The binder covers a largely helical surface of its target, a VapC family toxin from a type II toxin-antitoxin system of Jiella. Nonpolar side chains line the middle of this surface, with charged residues around the edges.

Target sequence: MRLIGERLYLDANTIIGLLERSRPLRAAQSALMAAIAGGESFAVTSEIAVAECTTRPLREMNETLVEDYLRFVDRQLSQPPISVDRRIALAAARLRAATSMKLPDALHVACAELAGCTVFVSADQRVRLPASMRRVGFDDIGREAG

Starting binder, an 87-residue minibinder: SYERVLLEMAQGAAAVFARAETPAEIARVRRRFFQQRDFLREAIGEKLAEDPDHPDLLEARGIVDELDAAVNGDDAAAERLRRRFGQ

Backbone model:
Amino acid sequence: MRLIGERLYLDANTIIGLLERSRPLRAAQSALMAAIAGGESFAVTSEIAVAECTTRPLREMNETLVEDYLRFVDRQLSQPPISVDRRIALAAARLRAATSMKLPDALHVACAELAGCTVFVSADQRVRLPASMRRVGFDDIGREAG
Amino acid sequence: SYERVLLEMAQGAAAVFARAETPAEIARVRRRFFQQRDFLREAIGEKLAEDPDHPDLLEARGIVDELDAAVNGDDAAAERLRRRFGQ
């Protein structure tokens, strides 16, 4: 499974797993993060994922964790999170008109499409992806026989 | 934790440098590192201001500093990184 050189969209659960995991990354996961940091791979998320990542920390009054999420999405990925504007809203509406996708899912996919992403990094099998994208779970990266 | 992410990104950058063999690869790694260096240092510094003795942050800073020296021509730093992170 080759991800280096791909354009990746990270969903909120992937980002949560990265910042709140208890175990070190496997070698393939670490290599992917290095490829993103070094510019070999493009990775992006959206303001929808920001809202999703920060809801529980805000509810728990954990200001440090909120700041850590914002620092990560603003500084450690290839560009700032994609904004939800009219263009994204209409793209999401088209996805919903063609499928039964829930609005948050459609917004994520619309953002990923706008950024030209070919890999949707998510464990959520319910998100219906266009033919231009494949789903890869972050926890599955590097899980094959090594 | 974000501190662990910063450490792993620093380690990853060092590993990319350690794998570079040709002058073209080294130039690419140097350019990429300069693009990310200030963001990494800033994030590490901000977290160290909050927790000055955090071992992951101290290690991350050390790796970034040694990588900076290596990409700027310090051959001893480059050799130490290749020994530590080369595969």

The binder's first helix lies against target Leu19, Met33, Ala37 and Phe72, while its second forms salt bridges with target Asp68, Arg71 and Arg75. All structures and effects on binding described here come from computation, not experiment. Each mutant is built on and compared with the baseline, the best design so far, and every mutation is in the binder.

## Mutant 1: Lys47Val

Binder Lys47 forms a salt bridge with target Asp68, close to the like-charged Arg71. In this model, Lys47Val appears to leave the binder much worse at binding. No reliable pose emerges, possibly because valine cannot pair with the aspartate.

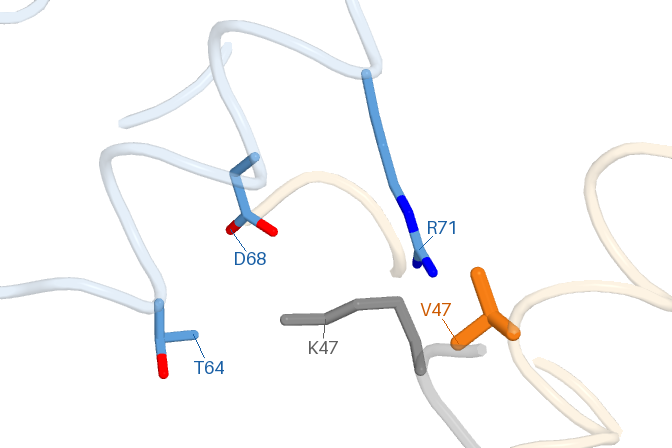
Lys47Val near target Asp68 and Arg71, with the old side chain gray, the new one orange and target residues blue. Only one of the repeated predictions is pictured each time, with dashes for its possible hydrogen bonds; the description keeps to bonds found in a majority of the models.

## Mutant 2: Lys47His

Histidine replaces the same lysine opposite target Asp68. The mutant's predicted affinity is lower than the baseline's. Its placement is uncertain, but histidine, shorter and mostly neutral, is probably also a poor partner for Asp68.

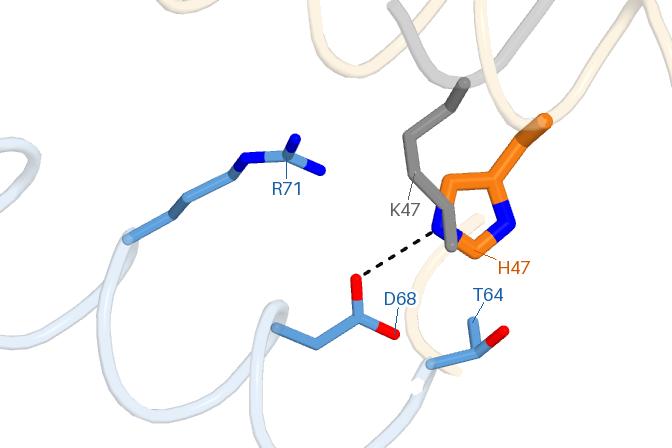
Lys47His near target Thr64, Asp68 and Arg71.

## Mutant 3: Glu8Lys, Met9Asp, Glu42Asp

Binder Glu8 and Glu42 pair with target Arg21 and Arg75, respectively, while Met9 rests against target Met33, Ala37 and Gln76. Checked in silico, the combination looks like a major downgrade. It has no dependable pose. Reversing a charge, burying a carboxylate and shortening a bridging side chain could each contribute.

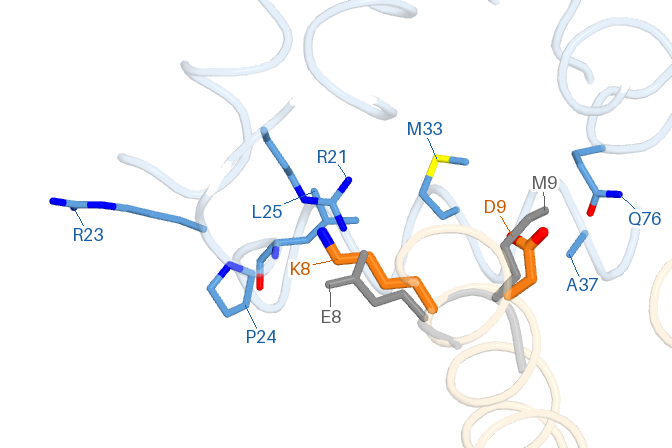
Met9Asp and Glu8Lys, overlaid on the earlier pose, near target Arg21, Met33 and Ala37.

## Mutant 4: Glu8Arg, Gly12Leu, Arg32Lys

Besides Glu8, the partner of target Arg21, this mutant alters binder Gly12, which grazes target Ala34, and Arg32, which meets target Gly38 and Glu40. Under these mutations, predicted affinity falls sharply. The model cannot place the binder confidently, and repulsion from Arg21 is one possible cause.

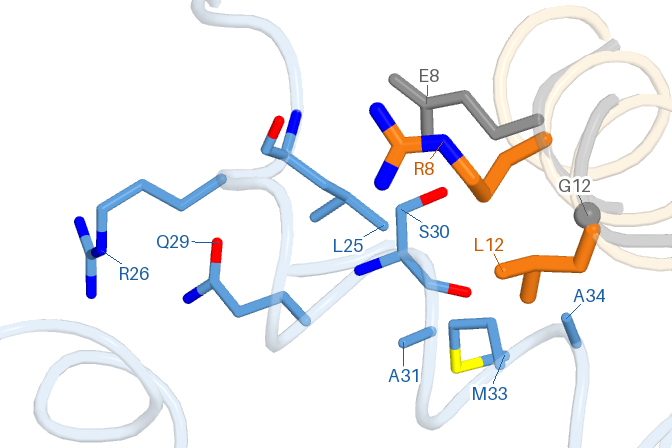
Glu8Arg and Gly12Leu, overlaid on the earlier pose, near target Leu25, Met33 and Ala34.

## Mutant 5: Val5Leu, Phe39Met

Binder Val5 contacts target Leu19 and Phe72, and Phe39 only brushes target Arg75 and Gln76. The pair appears to improve modelled binding and becomes the baseline. Leu5 meets target Leu18 and Phe72, while Met39 settles against target Gln76. Leucine's reach or methionine's flexibility may improve the fit.

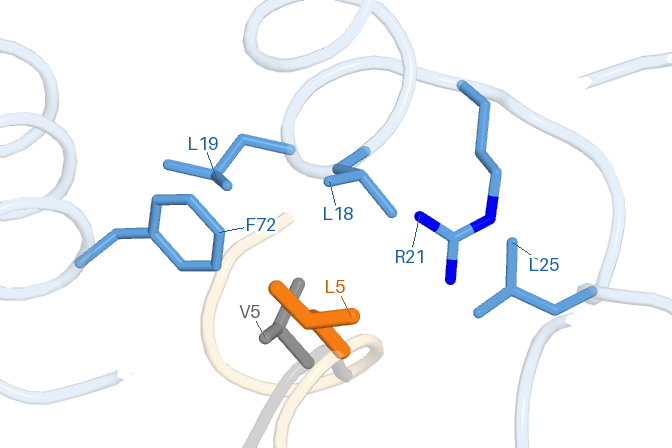
Val5Leu near target Leu18, Leu19 and Phe72.

## Mutant 6: Gln36Glu

Binder Gln36 lies against target Ala34, Ala37 and Gly38. The mutant's computed affinity is higher, and Gln36Glu is carried forward. Glu36 keeps the Ala34 and Gly38 contacts, while binder Arg28 gains a salt bridge with target Glu40. The benefit may therefore be indirect.

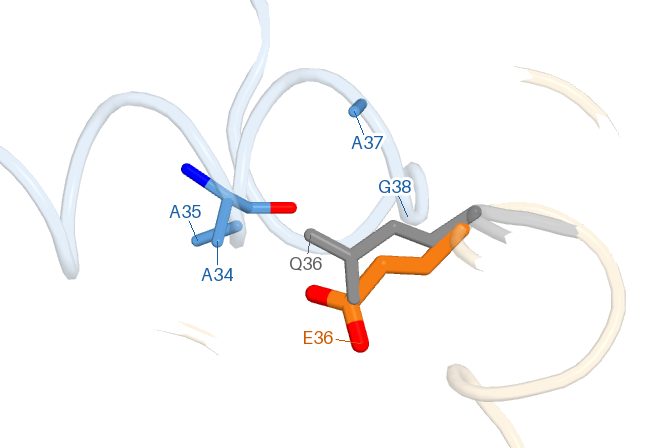
Gln36Glu near target Ala34, Ala37 and Gly38.

## Mutant 7: Lys47Val, Glu50Leu

Binder Lys47 and Glu50 form salt bridges with target Asp68 and Arg71, respectively, though each also sits near a like charge. In silico, replacing both looks like a downgrade. The new side chains scarcely reach Arg71, and the lost bridges apparently outweigh any relief of repulsion.

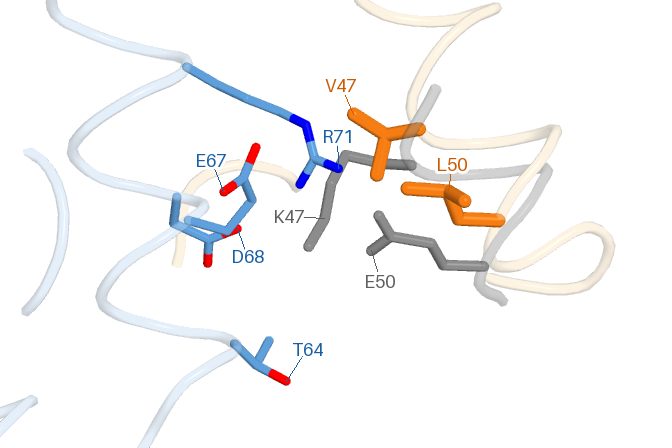
Lys47Val and Glu50Leu near target Glu67, Asp68 and Arg71.

## Mutant 8: Met9Trp

In this baseline, binder Met9 rests on target Met33. Under Met9Trp, predicted affinity drops steeply. Trp9 hydrogen-bonds to the Met33 backbone and also reaches target Ala37, Phe72 and Gln76, while binder Arg32 stops packing against target Glu40. These contacts do not readily explain the drop.

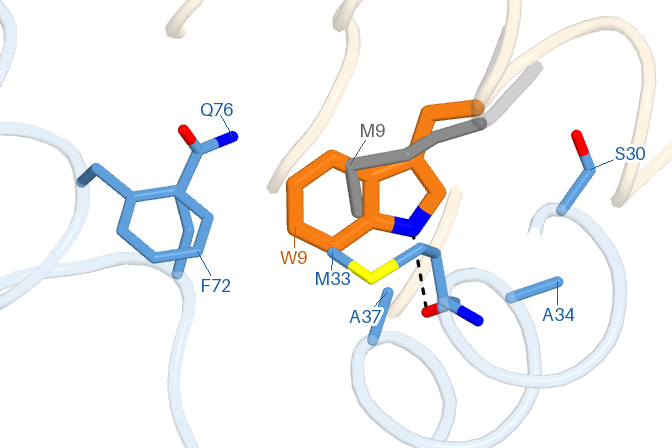
Met9Trp near target Met33, Ala37, Phe72 and Gln76.

## Mutant 9: Glu8His, Arg28Lys

Binder Glu8 pairs with target Arg21 and hydrogen-bonds to the backbone of target Leu25, while Arg28 pairs with target Glu40. In this model, the mutant binds much more weakly. Lys28 preserves its salt bridge, whereas His8 loses both polar interactions, suggesting that the carboxylate matters.

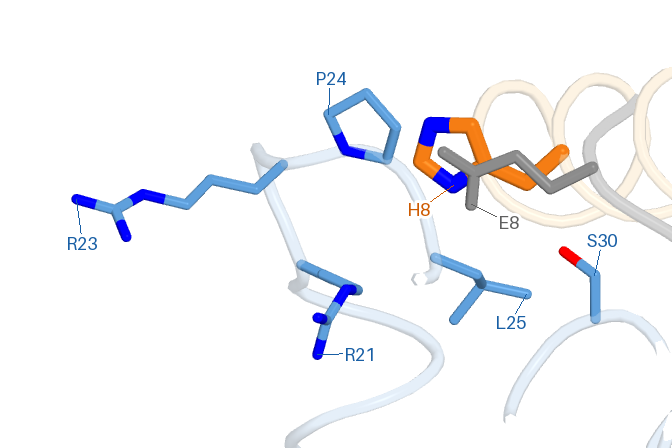
Glu8His near target Arg21, Pro24 and Leu25.

## Mutant 10: Glu3Tyr

Binder Glu3 sits near the like-charged target Asp68. Predicted affinity is lower with tyrosine here. Tyr3 makes no lasting contact, and although the binder gains contacts elsewhere, its Arg28 loses the bridge to target Glu40. Such rearrangements may offset the reduced repulsion.

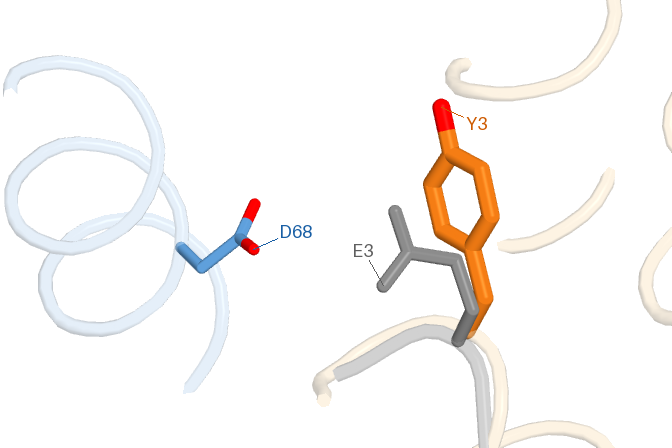
Glu3Tyr near target Asp68.

## Mutant 11: Tyr2Phe, Gln35Glu, Met39Phe

Binder Tyr2 contacts target Asp68, Arg71, Phe72 and Gln76. Binder Gln35 hydrogen-bonds to the backbone of target Ala37, and Met39 meets Ala37 and Gln76. Computationally, the set looks like a severe downgrade. No trustworthy pose results, perhaps because both the tyrosine hydroxyl and the glutamine amide are lost as hydrogen-bond donors.

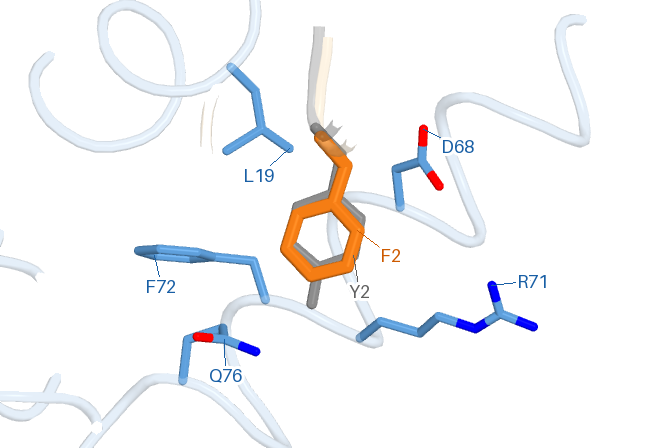
Tyr2Phe near target Asp68, Arg71, Phe72 and Gln76.

## Mutant 12: Leu6Arg, Ala13Leu, Arg32Lys

Binder Leu6 and Ala13 lightly touch target Gln76 and Ala34, respectively, while Arg32 contacts target Ala35 and pairs with Glu40. Under these mutations, modelled affinity goes down substantially. Without a reliable pose the cause is unclear, although both mutants carrying Arg32Lys so far fare poorly.

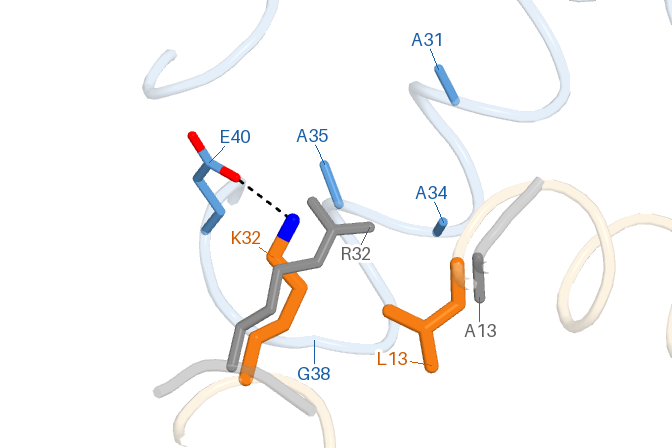
Arg32Lys and Ala13Leu near target Ala34, Ala35 and Glu40.

## Mutant 13: Tyr2His, Leu5Ile

Binder Tyr2 spans target Asp68, Arg71, Phe72 and Gln76, and Leu5 contacts target Leu18 and Phe72. The pair appears to weaken modelled binding greatly. Ile5 keeps leucine's partners, but His2 loses Phe72 and Gln76, so the smaller ring is the likelier cause.

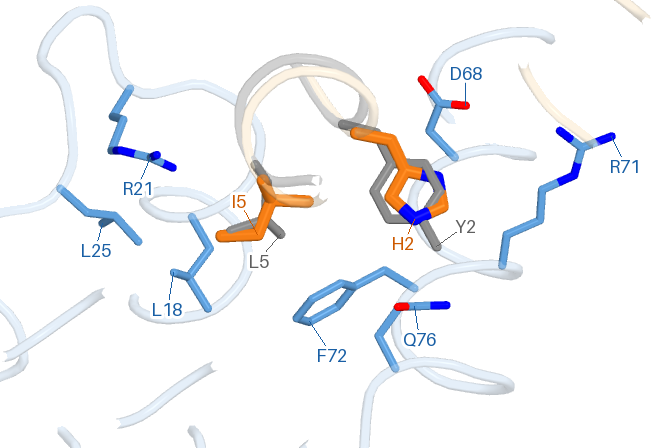
Tyr2His and Leu5Ile near target Leu18, Phe72 and Gln76.

## Mutant 14: Arg4Ala, Met9Trp

Binder Arg4 skims target Arg21 and Ser22, and Met9 rests on target Met33. The mutant's predicted affinity is far below the baseline's. Ala4 makes no stable contact. Trp9 again hydrogen-bonds to the Met33 backbone, and binder Arg32 loses packing against target Ala35 and Glu40, hinting that the bulky ring disturbs the fit nearby.

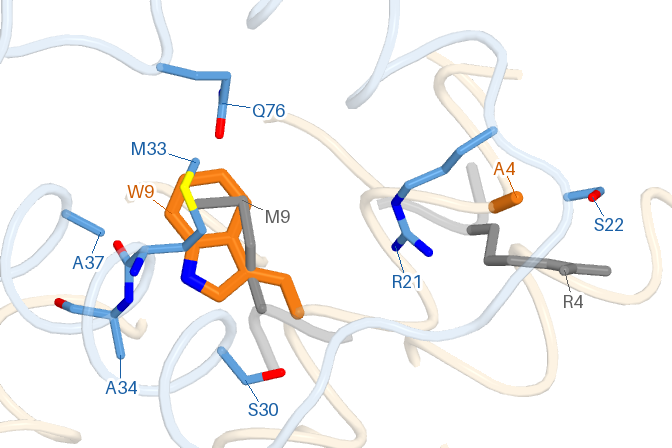
Met9Trp and Arg4Ala near target Arg21, Met33 and Ala37.

## Mutant 15: Tyr2Thr, Ala13Ile, Leu40Ile

Binder Tyr2 lies across target Asp68, Arg71, Phe72 and Gln76, whereas Ala13 and Leu40 only graze target Ala34 and Gln76, respectively. Checked in silico, the trio looks like a large downgrade. The pose is unresolved. Threonine probably cannot cover the tyrosine's site, and β-branched residues also suit helices poorly.

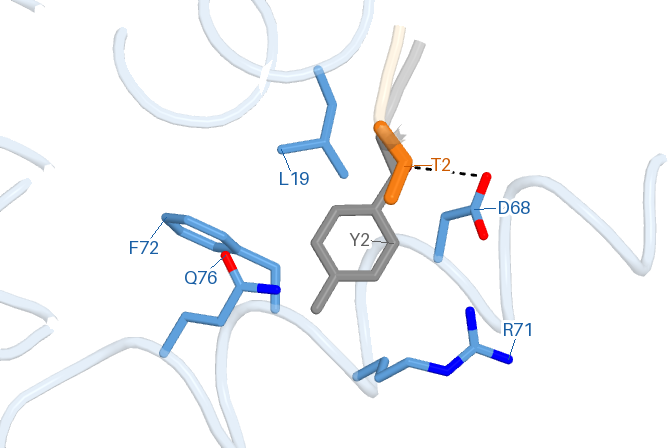
Tyr2Thr near target Asp68, Arg71, Phe72 and Gln76.

## Mutant 16: Met9Trp, Ala13Met, Ala43Val

Binder Met9 contacts target Met33, while Ala13 and Ala43 brush target Ala34 and Gln76, respectively. Under these mutations, predicted affinity rises sharply, making this the new baseline.

The pose shifts. Trp9 now lies against target Met33, Ile36, Ala37, Phe72 and Gln76, without its backbone hydrogen bond. Met13 reaches target Ala37, Val43 meets target Arg71, and binder Leu5 and Val16 gain contacts. Because Met9Trp alone is predicted to be harmful, one or both companion mutations may allow a pose that accommodates the ring.

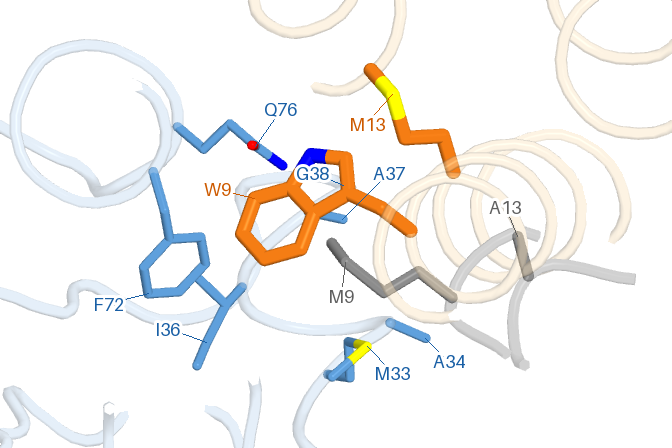
Met9Trp and Ala13Met near target Met33, Ile36, Ala37 and Phe72.

## Mutant 17: Ser1Val, Lys47His

Binder Ser1 shares a backbone hydrogen bond with target Leu19, and Lys47 still pairs with target Asp68. In this model, the mutant is far worse at binding. It has no convincing pose. Loss of the salt bridge plausibly contributes, as with Lys47His alone, while the effect of Ser1Val cannot be separated.

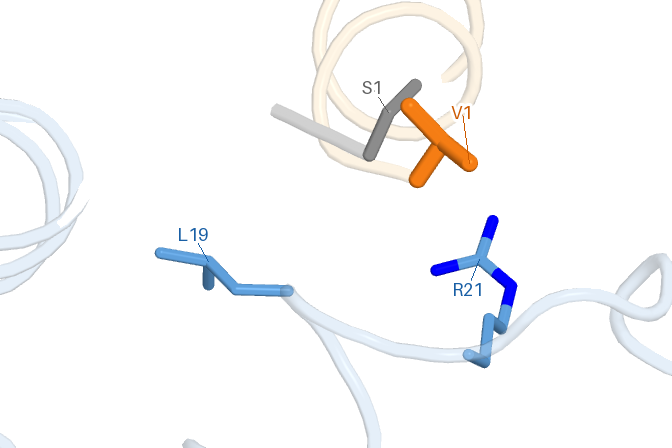
Ser1Val near target Leu19 and Arg21.

## Mutant 18: Tyr2Lys, Val16Thr

Binder Tyr2 now contacts target Leu19, Asp68 and Arg71 and hydrogen-bonds to Gln76. Binder Val16 meets target Ala34, Gly38 and Glu40. Computed affinity is much lower for the mutant. Its placement is uncertain, but losing the aromatic ring or making position 16 polar could weaken packing.

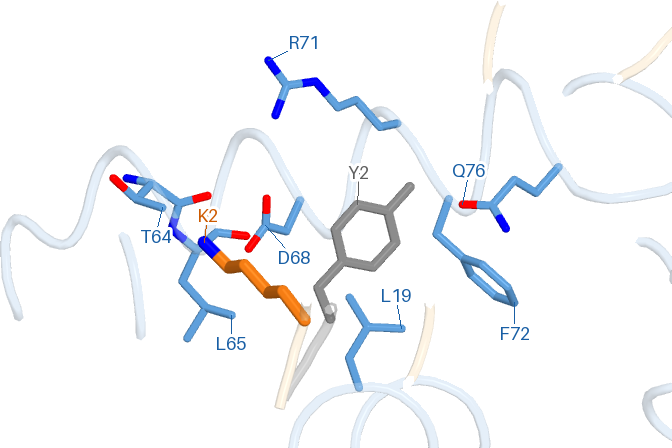
Tyr2Lys, overlaid on the earlier pose, near target Leu19, Asp68, Arg71 and Gln76.

## Mutant 19: Glu8Asp, Met39Phe

Binder Glu8 pairs with target Arg21 and touches Leu25, while Met39 contacts target Arg75 and Gln76. In silico, the pair looks roughly neutral, and the baseline stays. Asp8 keeps the salt bridge but not the Leu25 contact. Phe39 additionally reaches target Arg71, while binder Glu42 loses its bridge to Arg75, so gains and losses may cancel.

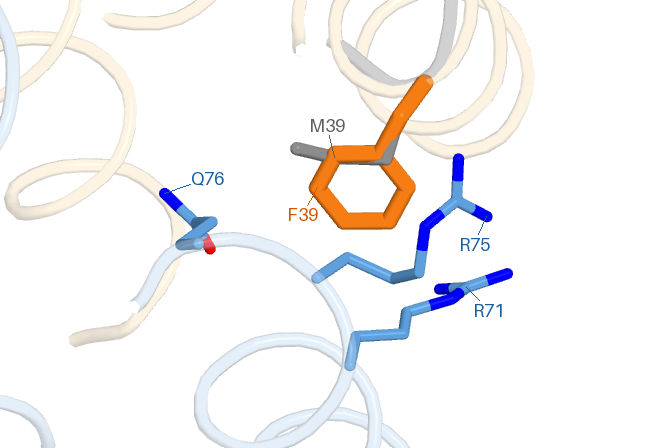
Met39Phe near target Arg71, Arg75 and Gln76.

## The resulting design

Mutant 16 is the best design overall, carrying Val5Leu, Met9Trp, Ala13Met, Gln36Glu, Phe39Met and Ala43Val. Its interface is modelled with confidence, and its predicted binding is far stronger than that of the starting binder.

Final sequence: SYERLLLEWAQGMAAVFARAETPAEIARVRRRFFQERDMLREVIGEKLAEDPDHPDLLEARGIVDELDAAVNGDDAAAERLRRRFGQ

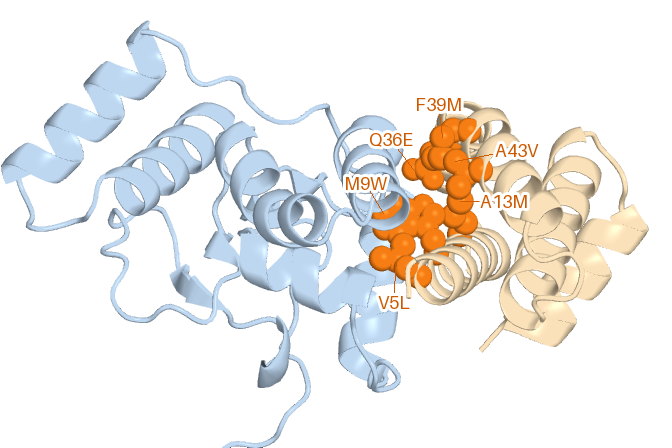
The final complex, with the target pale blue, the binder pale orange and side chains that differ from the start as orange spheres.

## What the target wants

The predictions favor nonpolar packing at the center, with binder Leu5 against target Leu18, Leu19 and Phe72, and Trp9 among target Met33, Ile36, Ala37 and Phe72. Tryptophan is favored only in the company of Met13 and Val43. They also favor tyrosine at binder position 2, whose ring and hydroxyl suit the partly polar site around target Gln76. Every mutant replacing it fares much worse, though each carries other mutations.

At the edges, the predictions favor complementary charges: an acid at binder position 8 for target Arg21 and lysine at 47 for target Asp68. Binder Glu42 and Glu46 pair with target Arg75 and Arg71, and binder Arg32 hydrogen-bonds to the target backbone at Ile36, Ala37 and Gln76. Glutamate is preferred to glutamine at binder position 36, while 39 appears to accept methionine or phenylalanine.

The predictions argue against removing the charge at binder position 8 or 47, replacing Tyr2 or Glu3 as tried here, and adding bulk at position 9 without supporting changes nearby.